# A nanobody interface with ribosomal protein bS6

The target is small ribosomal subunit protein bS6 from Parabacteroides distasonis: MNNYETVFILTPVLSDAQMKEAVEKFTNLLKAQGAEIVNEENWGLRKLAYPIDKKTTGFYQLVEFKADPSVIATLELNFRRDERVIRFLTFRQDKYAAEYAAKRRNLKSSKETVKENN

The starting nanobody, numbered sequentially along its chain, is: EVQLVESGGGLVQPGGSLRLSCAASGRTLSNADGGWYRQAPGKGRELVAGIGRSGSTLGYADSVKGRFTISRDNAKNTLYLQMNSLRPEDTAVYYCAFFEVSGSITDFDTTFYWGQGTLVTVSS

In silico complex, binder last:
């Protein structure tokens, strides 16, 4: 099993309840495929620069999980087929990146997420 | 260059109906999600109803379920909101919006296009 991180962005044309339902769909998909969820971060409605100088508005969700590599193909197929998902990026973490992500989680738990509606 | 123009607002008695329209010009927005939002005096802007680019309803605010219907006509580049059984608490400025994603997977951008708003007043 490998360490993975996925960030997916949902259309902002959803209520909070509808956004939560979509997030649960994908975390339940991961669990049903045998993945171990390590962390879930709901960043809410955000407007982030990615890549540099671009603004991307949406509901951002980060999921860190352990899974067999075959799970990634299933996850990304389901992202592509769900019209609520506007973008996603999944990548493998090495041991170093997984340790940094754990440190970041502890620091981030003490801060509020800034919401922007534009 | 993109302009959204709302129409159909006005004064209506409780229990009445209005149909809001939002005509988009300057760009075909058939690949954009559509939404109706509202802002009552002294309150924040809230999502009322959303519709996906394929015409699938994304959902409604709980306060309007069963009374409001969102629809779109991509050939006319137009978004609609049918409002039935109107209540005084529905009084607000109603805004249409389109949300468009452009560019490549690794270098994409998002844009909200907003209308100027149309006032709906529900009062006896």
């Amino acid at each position: 099993m490998n360490n993975y991180e996925t960030v997916f962005i949902l259309t902002p044309v959803l209520s909070d309840a509808q956004m939560k339902e979509a997030v649960e769909k994908f975390t339940n998909l991961l669990k049903a495929q045998g993945a171990e969820i390590v962390n879930e971060e709901n960043w809410g409605l955000r407007k982030l620069a990615y890549p540099i100088d671009k603004k991307t508005t949406g509901f951002y969700q980060l999921v860190e999980f352990k899974a067999d590599p075959s799970v990634i193909a299933t996850l990304e197929l389901n992202f592509r087929r769900d019209e609520r998902v506007i973008r996603f990026l999944t990548f493998r973490q090495d041991k170093y990146a997984a340790e940094y992500a754990a440190k970041r989680r502890n620091l981030k738990s003490s801060k509020e997420t800034v919401k922007e509606n534009n | 260059e993109v302009q959204l123009v709302e129409s159909g607002g006005g004064l209506v008695q409780p229990g009445g109906s209005l149909r809001l329209s939002c005509a988009a010009s300057g760009r075909t927005l058939s690949n954009a999600d559509g939404g109706w939002y509202r802002q009552a005096p002294g309150k924040g802007r809230e999502l009322v109803a959303g519709i996906g680019r394929s015409g699938s309803t994304l959902g409604y605010a709980d306060s309007v379920k069963g009374r409001f219907t969102i629809s779109r006509d991509n050939a006319k580049n137009t978004l609609y909101l049918q409002m039935n059984s109107l209540r005084p608490e529905d009084t607000a400025v109603y805004y249409c919006a389109f949300f468009e994603v452009s560019g490549s997977i690794t270098d994409f951008d998002t844009t909200f296009y907003w209308g100027q708003g149309t006032l709906v007043t529900v009062s006896s």

All structures and binding effects here are computed estimates, untested by experiment.

## CDR2 and CDR3 around target V13, I86 and R87

Does L58→W/F99→L/D107→E/T110→S improve the fit to the target? Binder L58 rests on target V13, and F99 on target P12, T57 and I86. Binder T110 lies against target T56 and hydrogen-bonds to the neighboring backbone, while D107 has no steady partner.

No, predicted binding worsens sharply, and no reliable pose emerges. Shrinking F99 may uncover a nonpolar patch, but any of the substitutions could contribute.

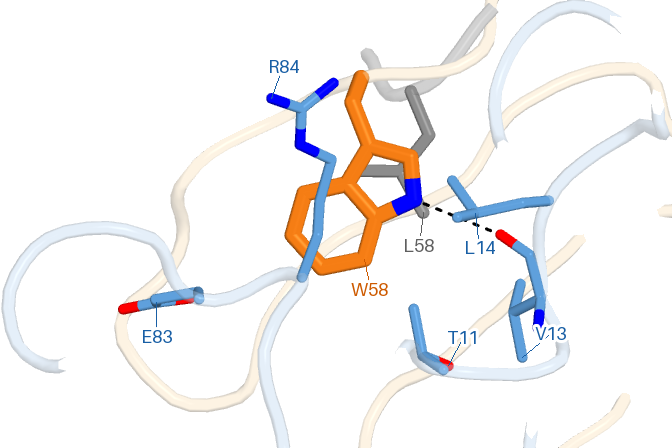
Binder L58→W near target V13, L14 and E83, with the old side chain gray, the new one orange and target residues blue. In every panel, a dashed line is a polar contact in that particular model; only those that persist from model to model count as bonds in the text.

Good or bad for predicted binding: G59→F/G103→L/D109→Q? Binder G59 and D109 only graze target Q18 and K55, respectively, and the G103 backbone hydrogen-bonds to target R87.

Very bad, by prediction, with no dependable placement. Glycine permits tight turns and close approaches, which large side chains may prevent.

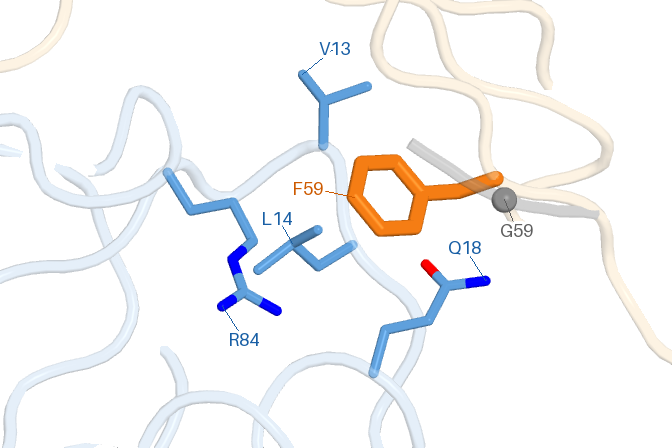
Binder G59→F near target V13, L14 and Q18, with the variant laid onto the earlier pose.

Is modeled binding stronger or weaker with S56→Y/F99→Q/F108→E? Binder S56 brushes target E83, F99 covers target P12, T57 and I86, and F108 meets target I9, T56 and R87.

Predicted binding is far weaker, and the pose is uncertain. Two aromatic rings give way to polar groups, which probably pay heavily for shedding water against a largely nonpolar surface. The starting design remains the incumbent, the best so far.

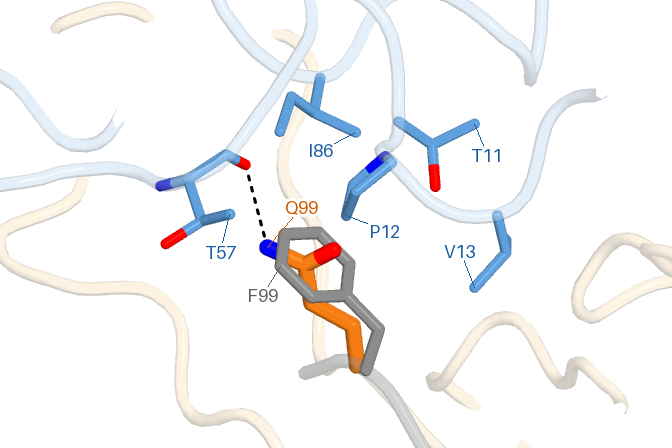
Binder F99→Q near target P12, T57 and I86.

## CDR3 and CDR1 between target K55 and L89

Is I105→L/D109→Q/T110→G predicted to bind better or worse than the incumbent? Binder I105 skims target R87, D109 skims target K55, and T110 packs against target T56 while hydrogen-bonding to the backbone of K55 and T57.

Better, the prediction says, so this becomes the incumbent. L105 reaches target R87 and L89, and binder F108 gains target I86. Q109 has no lasting contact, and G110 gives up the threonine's bonds. Leucine branches farther from the backbone than isoleucine, which may explain its reach, although this step does not isolate it.

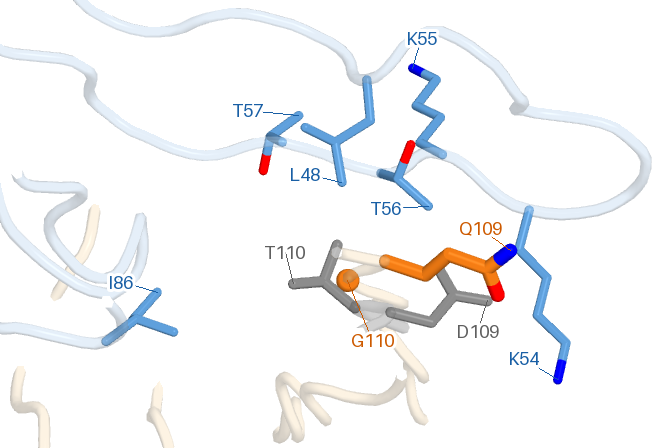
Binder T110→G/D109→Q near target K55, T56 and T57.

How would D33→I/G34→W/F108→Y change engagement with the target? Binder D33 hydrogen-bonds to target T11 and rests on V13, which binder G34 also grazes. F108 sits against target I9, I86 and R87.

Predicted engagement weakens greatly, leaving no trustworthy pose. Isoleucine cannot make the aspartate's hydrogen bond, and the other substitutions add bulk, but their effects cannot be separated.

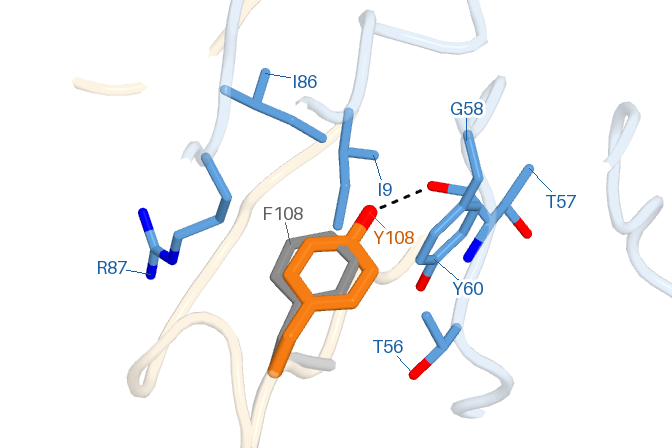
Binder F108→Y near target I9, I86 and R87.

## The target's Q18 edge and I9 patch

Does S56→N/L58→A/G59→S make the surfaces more complementary? Binder S56 and G59 lightly touch target E83 and Q18, respectively, while L58 now leans on target V13, E83 and R84.

No, predicted binding is about unchanged, and the incumbent stays. The pose shifts: A58 only brushes target Q18, but S59 packs against it and bonds to the target S15 backbone. Binder T57 picks up target E83 and R84, while N56 remains marginal. Binder Y60 loses its bond to target Q18, and G103 and L105 lose target R87. The gains and losses seem to cancel.

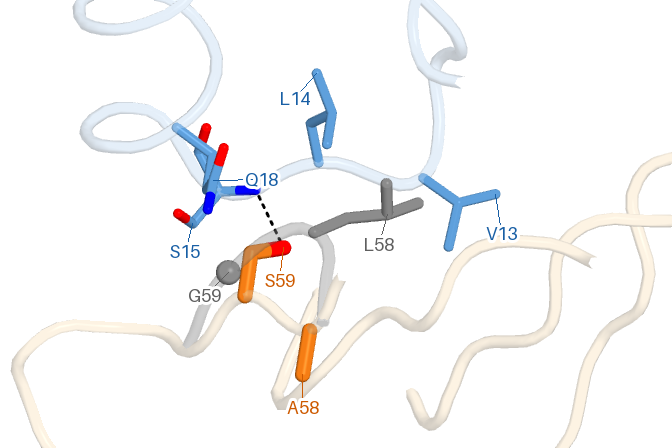
Binder L58→A/G59→S near target V13, S15 and Q18, with the old binder laid onto the new pose.

Is V101→Y/Q109→D/G110→T good or bad for computed binding? Binder V101 rests on target I86, Q109 has no regular partner, and G110 skirts target K55 through T57.

Neither, in the prediction, so the incumbent holds. Y101 keeps target I86, D109 stays free, and T110 regains target T56 and a bond to the T57 backbone, while binder L105 loses target R87. Restoring the original residues at 109 and 110 costs little here, hinting that L105 drove the earlier gain, though Y101 clouds the comparison.

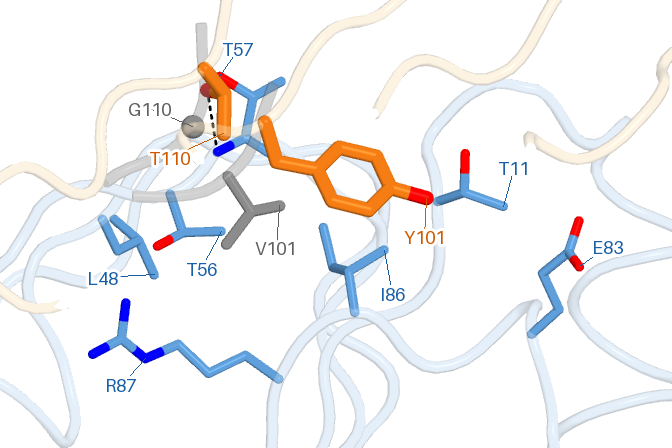
Binder G110→T/V101→Y near target T56, T57 and I86.

Which word fits predicted binding with D33→N/S56→Q/G59→K/F108→Y, stronger or weaker? Binder D33 engages target T11 and V13, S56 and G59 skim target E83 and Q18, and F108 covers target I9, I86 and R87.

Much weaker, as modeled, with no convincing placement. Lysine may be too long for position 59, or the tyrosine hydroxyl awkward at 108, but neither idea is tested alone.

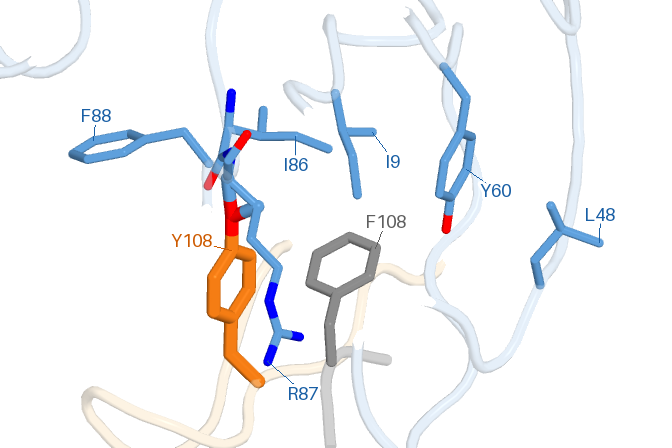
Binder F108→Y near target I9, Y60 and I86.

Would G34→R/L105→I/F108→Y/G110→A be expected to bind better or worse than the incumbent? Binder L105 lies on target R87 and L89, and F108 on target I9, I86 and R87. The glycines sit loosely beside target V13 and K55 through T57, respectively.

Worse, by prediction. R34 and A110 remain peripheral. Y108 keeps the ring's contacts, adds target T56 and bonds to the target T57 backbone, so tyrosine can fit here. I105, however, has no steady contact, again suggesting that leucine suits this spot better.

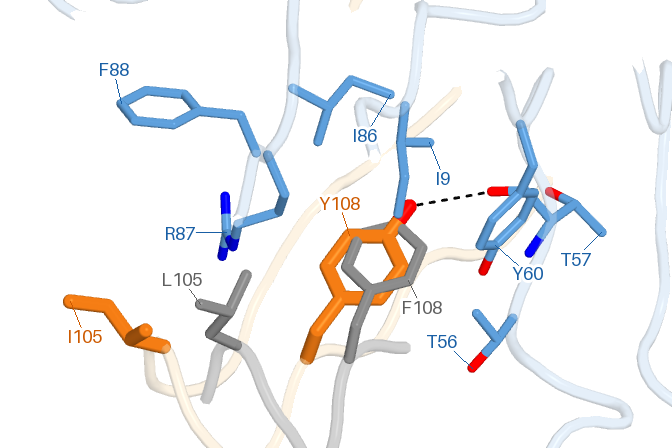
Binder F108→Y/L105→I near target I9, T57 and R87.

## CDR2 at target E83 and the neighboring loops

What would R53→K/S54→K/G59→Y do to engagement? Binder R53 grazes target E83 and V85, S54 bonds to target E83 through both backbone and side chain, and G59 brushes target Q18.

It weakens predicted engagement. Both lysines bond to target E83 through their backbones, and K54 packs against it, but neither forms a salt bridge. Binder S56 gains a bond to E83, and Y59 lies on target S15 and Q18. Binder L58 leaves target V13 and takes over from binder Y60 in bonding to Q18. A short, well-placed hydroxyl at 54 may be worth more than an opposite charge.

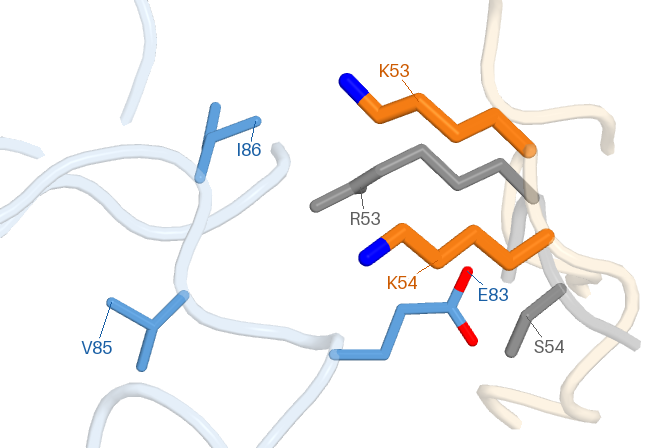
Binder S54→K/R53→K near target E83 and V85.

Does G52→P/S56→N/S102→W improve the fit? Binder G52 and S56 lie at the fringe of target E83, and S102 at the fringe of target R87.

No, predicted binding falls steeply. P52 presses on target E83, N56 still skims it, and W102 finds no stable partner. Binder L58, Y60 and G103 lose their holds on target V13, Q18 and R87, respectively. Since N56 was tolerated before, suspicion falls on proline's rigid backbone or tryptophan's bulk.

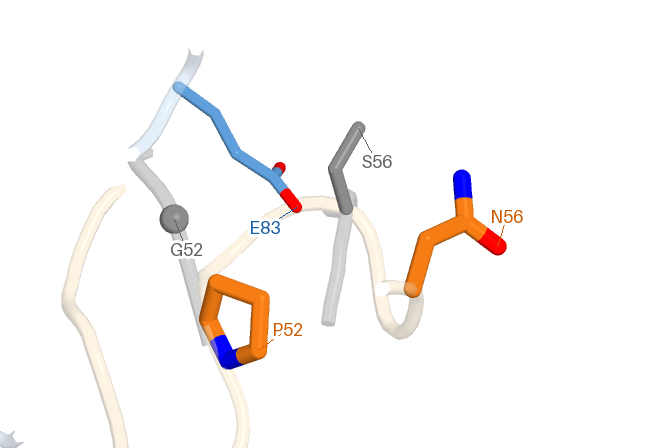
Binder G52→P/S56→N beside target E83.

Good or bad for modeled binding: G50→D/G59→S/L105→Q/G110→S? Binder L105 packs against target R87 and L89, while the glycines graze target V13, Q18 and K55 through T57, respectively.

The prediction is very bad, and no pose is credible. D50 would bring a charge beside nonpolar target V13, and Q105 would make a greasy contact polar. Either could be costly.

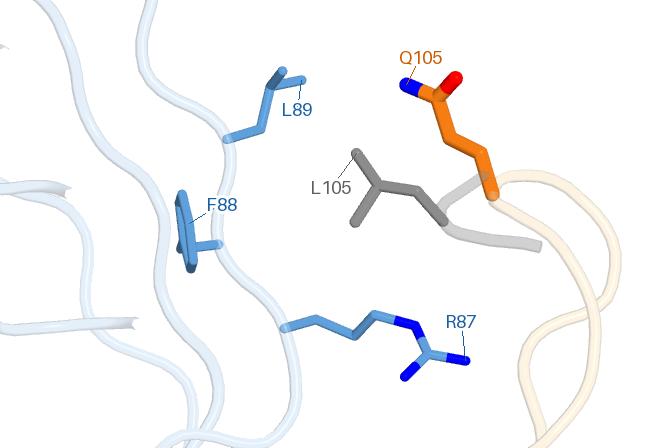
Binder L105→Q near target R87, F88 and L89, with the variant laid onto the earlier pose.

Is predicted binding stronger or weaker with L58→I/F99→S/F108→L? Binder L58 touches target V13, E83 and R84. F99 covers target P12, T57 and I86, and F108 covers target I9, I86 and R87.

Far weaker in the model, which cannot place the binder reliably. Every variant replacing F99 has fared this way, suggesting that its broad ring matters, although other substitutions always came along.

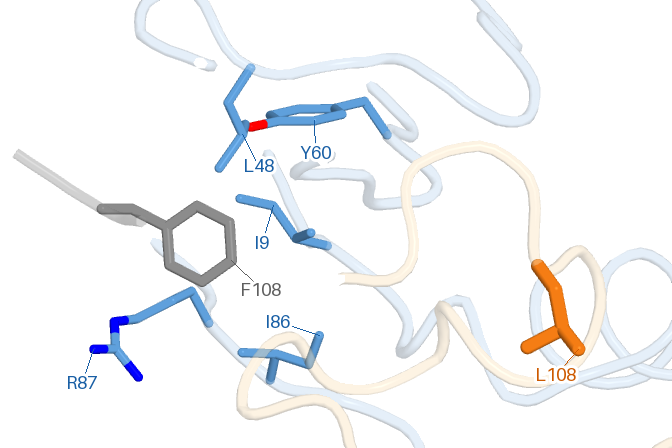
Binder F108→L near target I9, I86 and R87, with the variant laid onto the earlier pose.

Is G35→L/S54→R/T111→Y predicted to bind better or worse than the incumbent? Binder G35 brushes target V13, S54 hydrogen-bonds to target E83, and T111 skims target K55 and T56.

Much worse, by prediction, with the pose left in doubt. All the side chains grow, so crowding is plausible. As with lysine, a positive charge at 54 brings no evident reward.

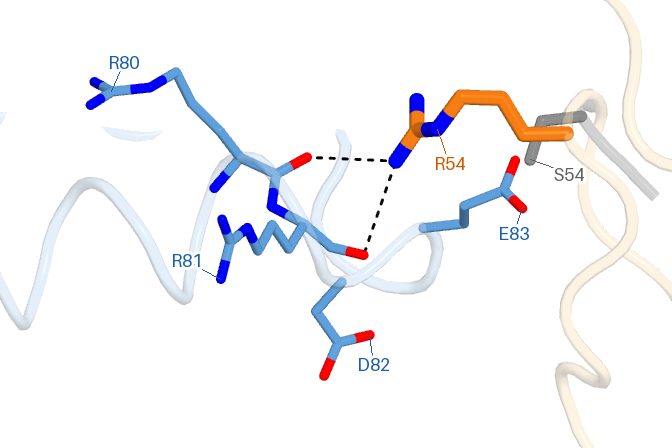
Binder S54→R near target R81, D82 and E83.

## CDR1 and the middle of CDR3

How would G34→W/S102→Y/S104→Q alter engagement? Binder G34 only grazes target V13, and both serines only graze target R87.

Predicted engagement weakens, and the incumbent stands. The larger residues make the same faint contacts, so the interface does not explain the decline. A change in the loops' preferred shapes is one possibility.

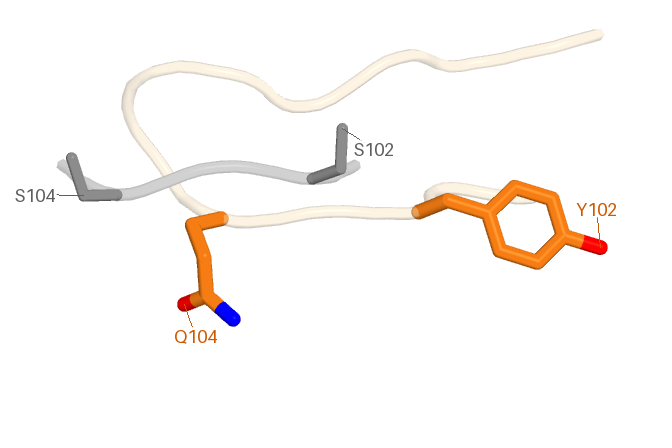
Binder S104→Q/S102→Y, with no target residue close enough to be drawn.

Does D33→Y/T57→P/V101→Y/S104→R improve complementarity? Binder D33 bonds to target T11 and rests on V13. V101 contacts target I86, S104 brushes target R87, and binder T57 has no steady partner.

Yes, predicted binding improves, making this the incumbent. Y33 spreads over target T11, V13 and I86 and hydrogen-bonds to the E83 backbone. Y101 keeps target I86, while P57 and R104 make no lasting contact. Binder F99 and G110 gain target T56, F108 gains target Y60, and L58 loses target V13. Y33 is the likeliest contributor, though not isolated: its ring suits the nonpolar patch, and it removes a negative charge near target E83.

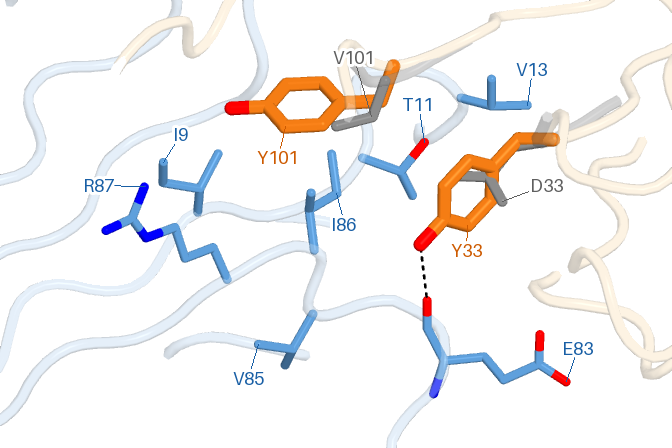
Binder D33→Y/V101→Y near target T11, V13, E83 and I86.

Is R53→L/S102→T/D107→N good or bad for predicted binding? The backbone of binder R53 now bonds to target E83, while S102 and D107 have no consistent contact.

Good, the prediction says, and the variant becomes the incumbent. L53 keeps the backbone bond, which needs no particular side chain, and T102 and N107 stay free. Binder L105 gains target V7 and I9, and its backbone bonds to target Y60, which binder F108 releases. The benefit seems indirect, perhaps a resettling of CDR3.

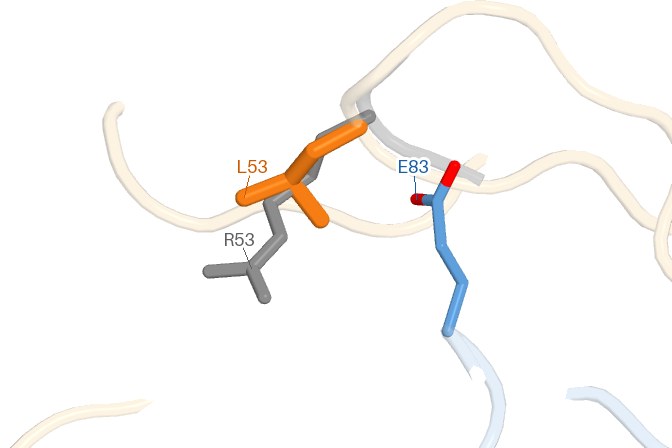
Binder R53→L beside target E83.

## What the target favors

This incumbent is the best design overall, predicted to bind far better than the start, with moderate confidence in its interface. Its sequence is: EVQLVESGGGLVQPGGSLRLSCAASGRTLSNAYGGWYRQAPGKGRELVAGIGLSGSPLGYADSVKGRFTISRDNAKNTLYLQMNSLRPEDTAVYYCAFFEYTGRLTNFQGTFYWGQGTLVTVSS

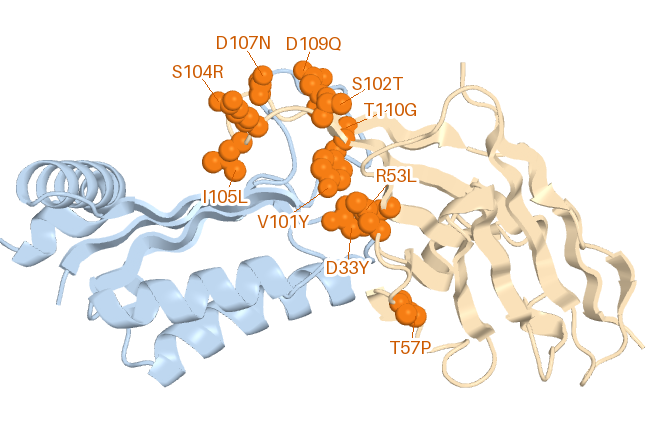
The whole final complex, with the target pale blue, the binder pale orange and side chains that differ from the start as orange spheres.

The predictions favor broad nonpolar cover. Binder F99 and F112 lie on target P12, while L47, F112 and Y33 share target V13. Aromatic rings at binder 33, 101 and 108 surround target I86, though valine also serves at 101. Leucine at binder 105 reaches across target V7, I9, R87 and L89.

Hydrogen bonds complete the modeled interface. Target E83 pairs with binder Y33, the L53 backbone and a small serine at 54. The backbones of binder G103 and Y60 bond to target R87 and Q18, respectively.

Because substitutions came in groups, the cautions are inferences. The predictions discourage giving up the rings at binder 99 and 108, using isoleucine or glutamine at 105, and placing long positive side chains at 54. They also favor keeping glycine at binder 34, 35, 50, 52 and 103, and nothing bulky at 59.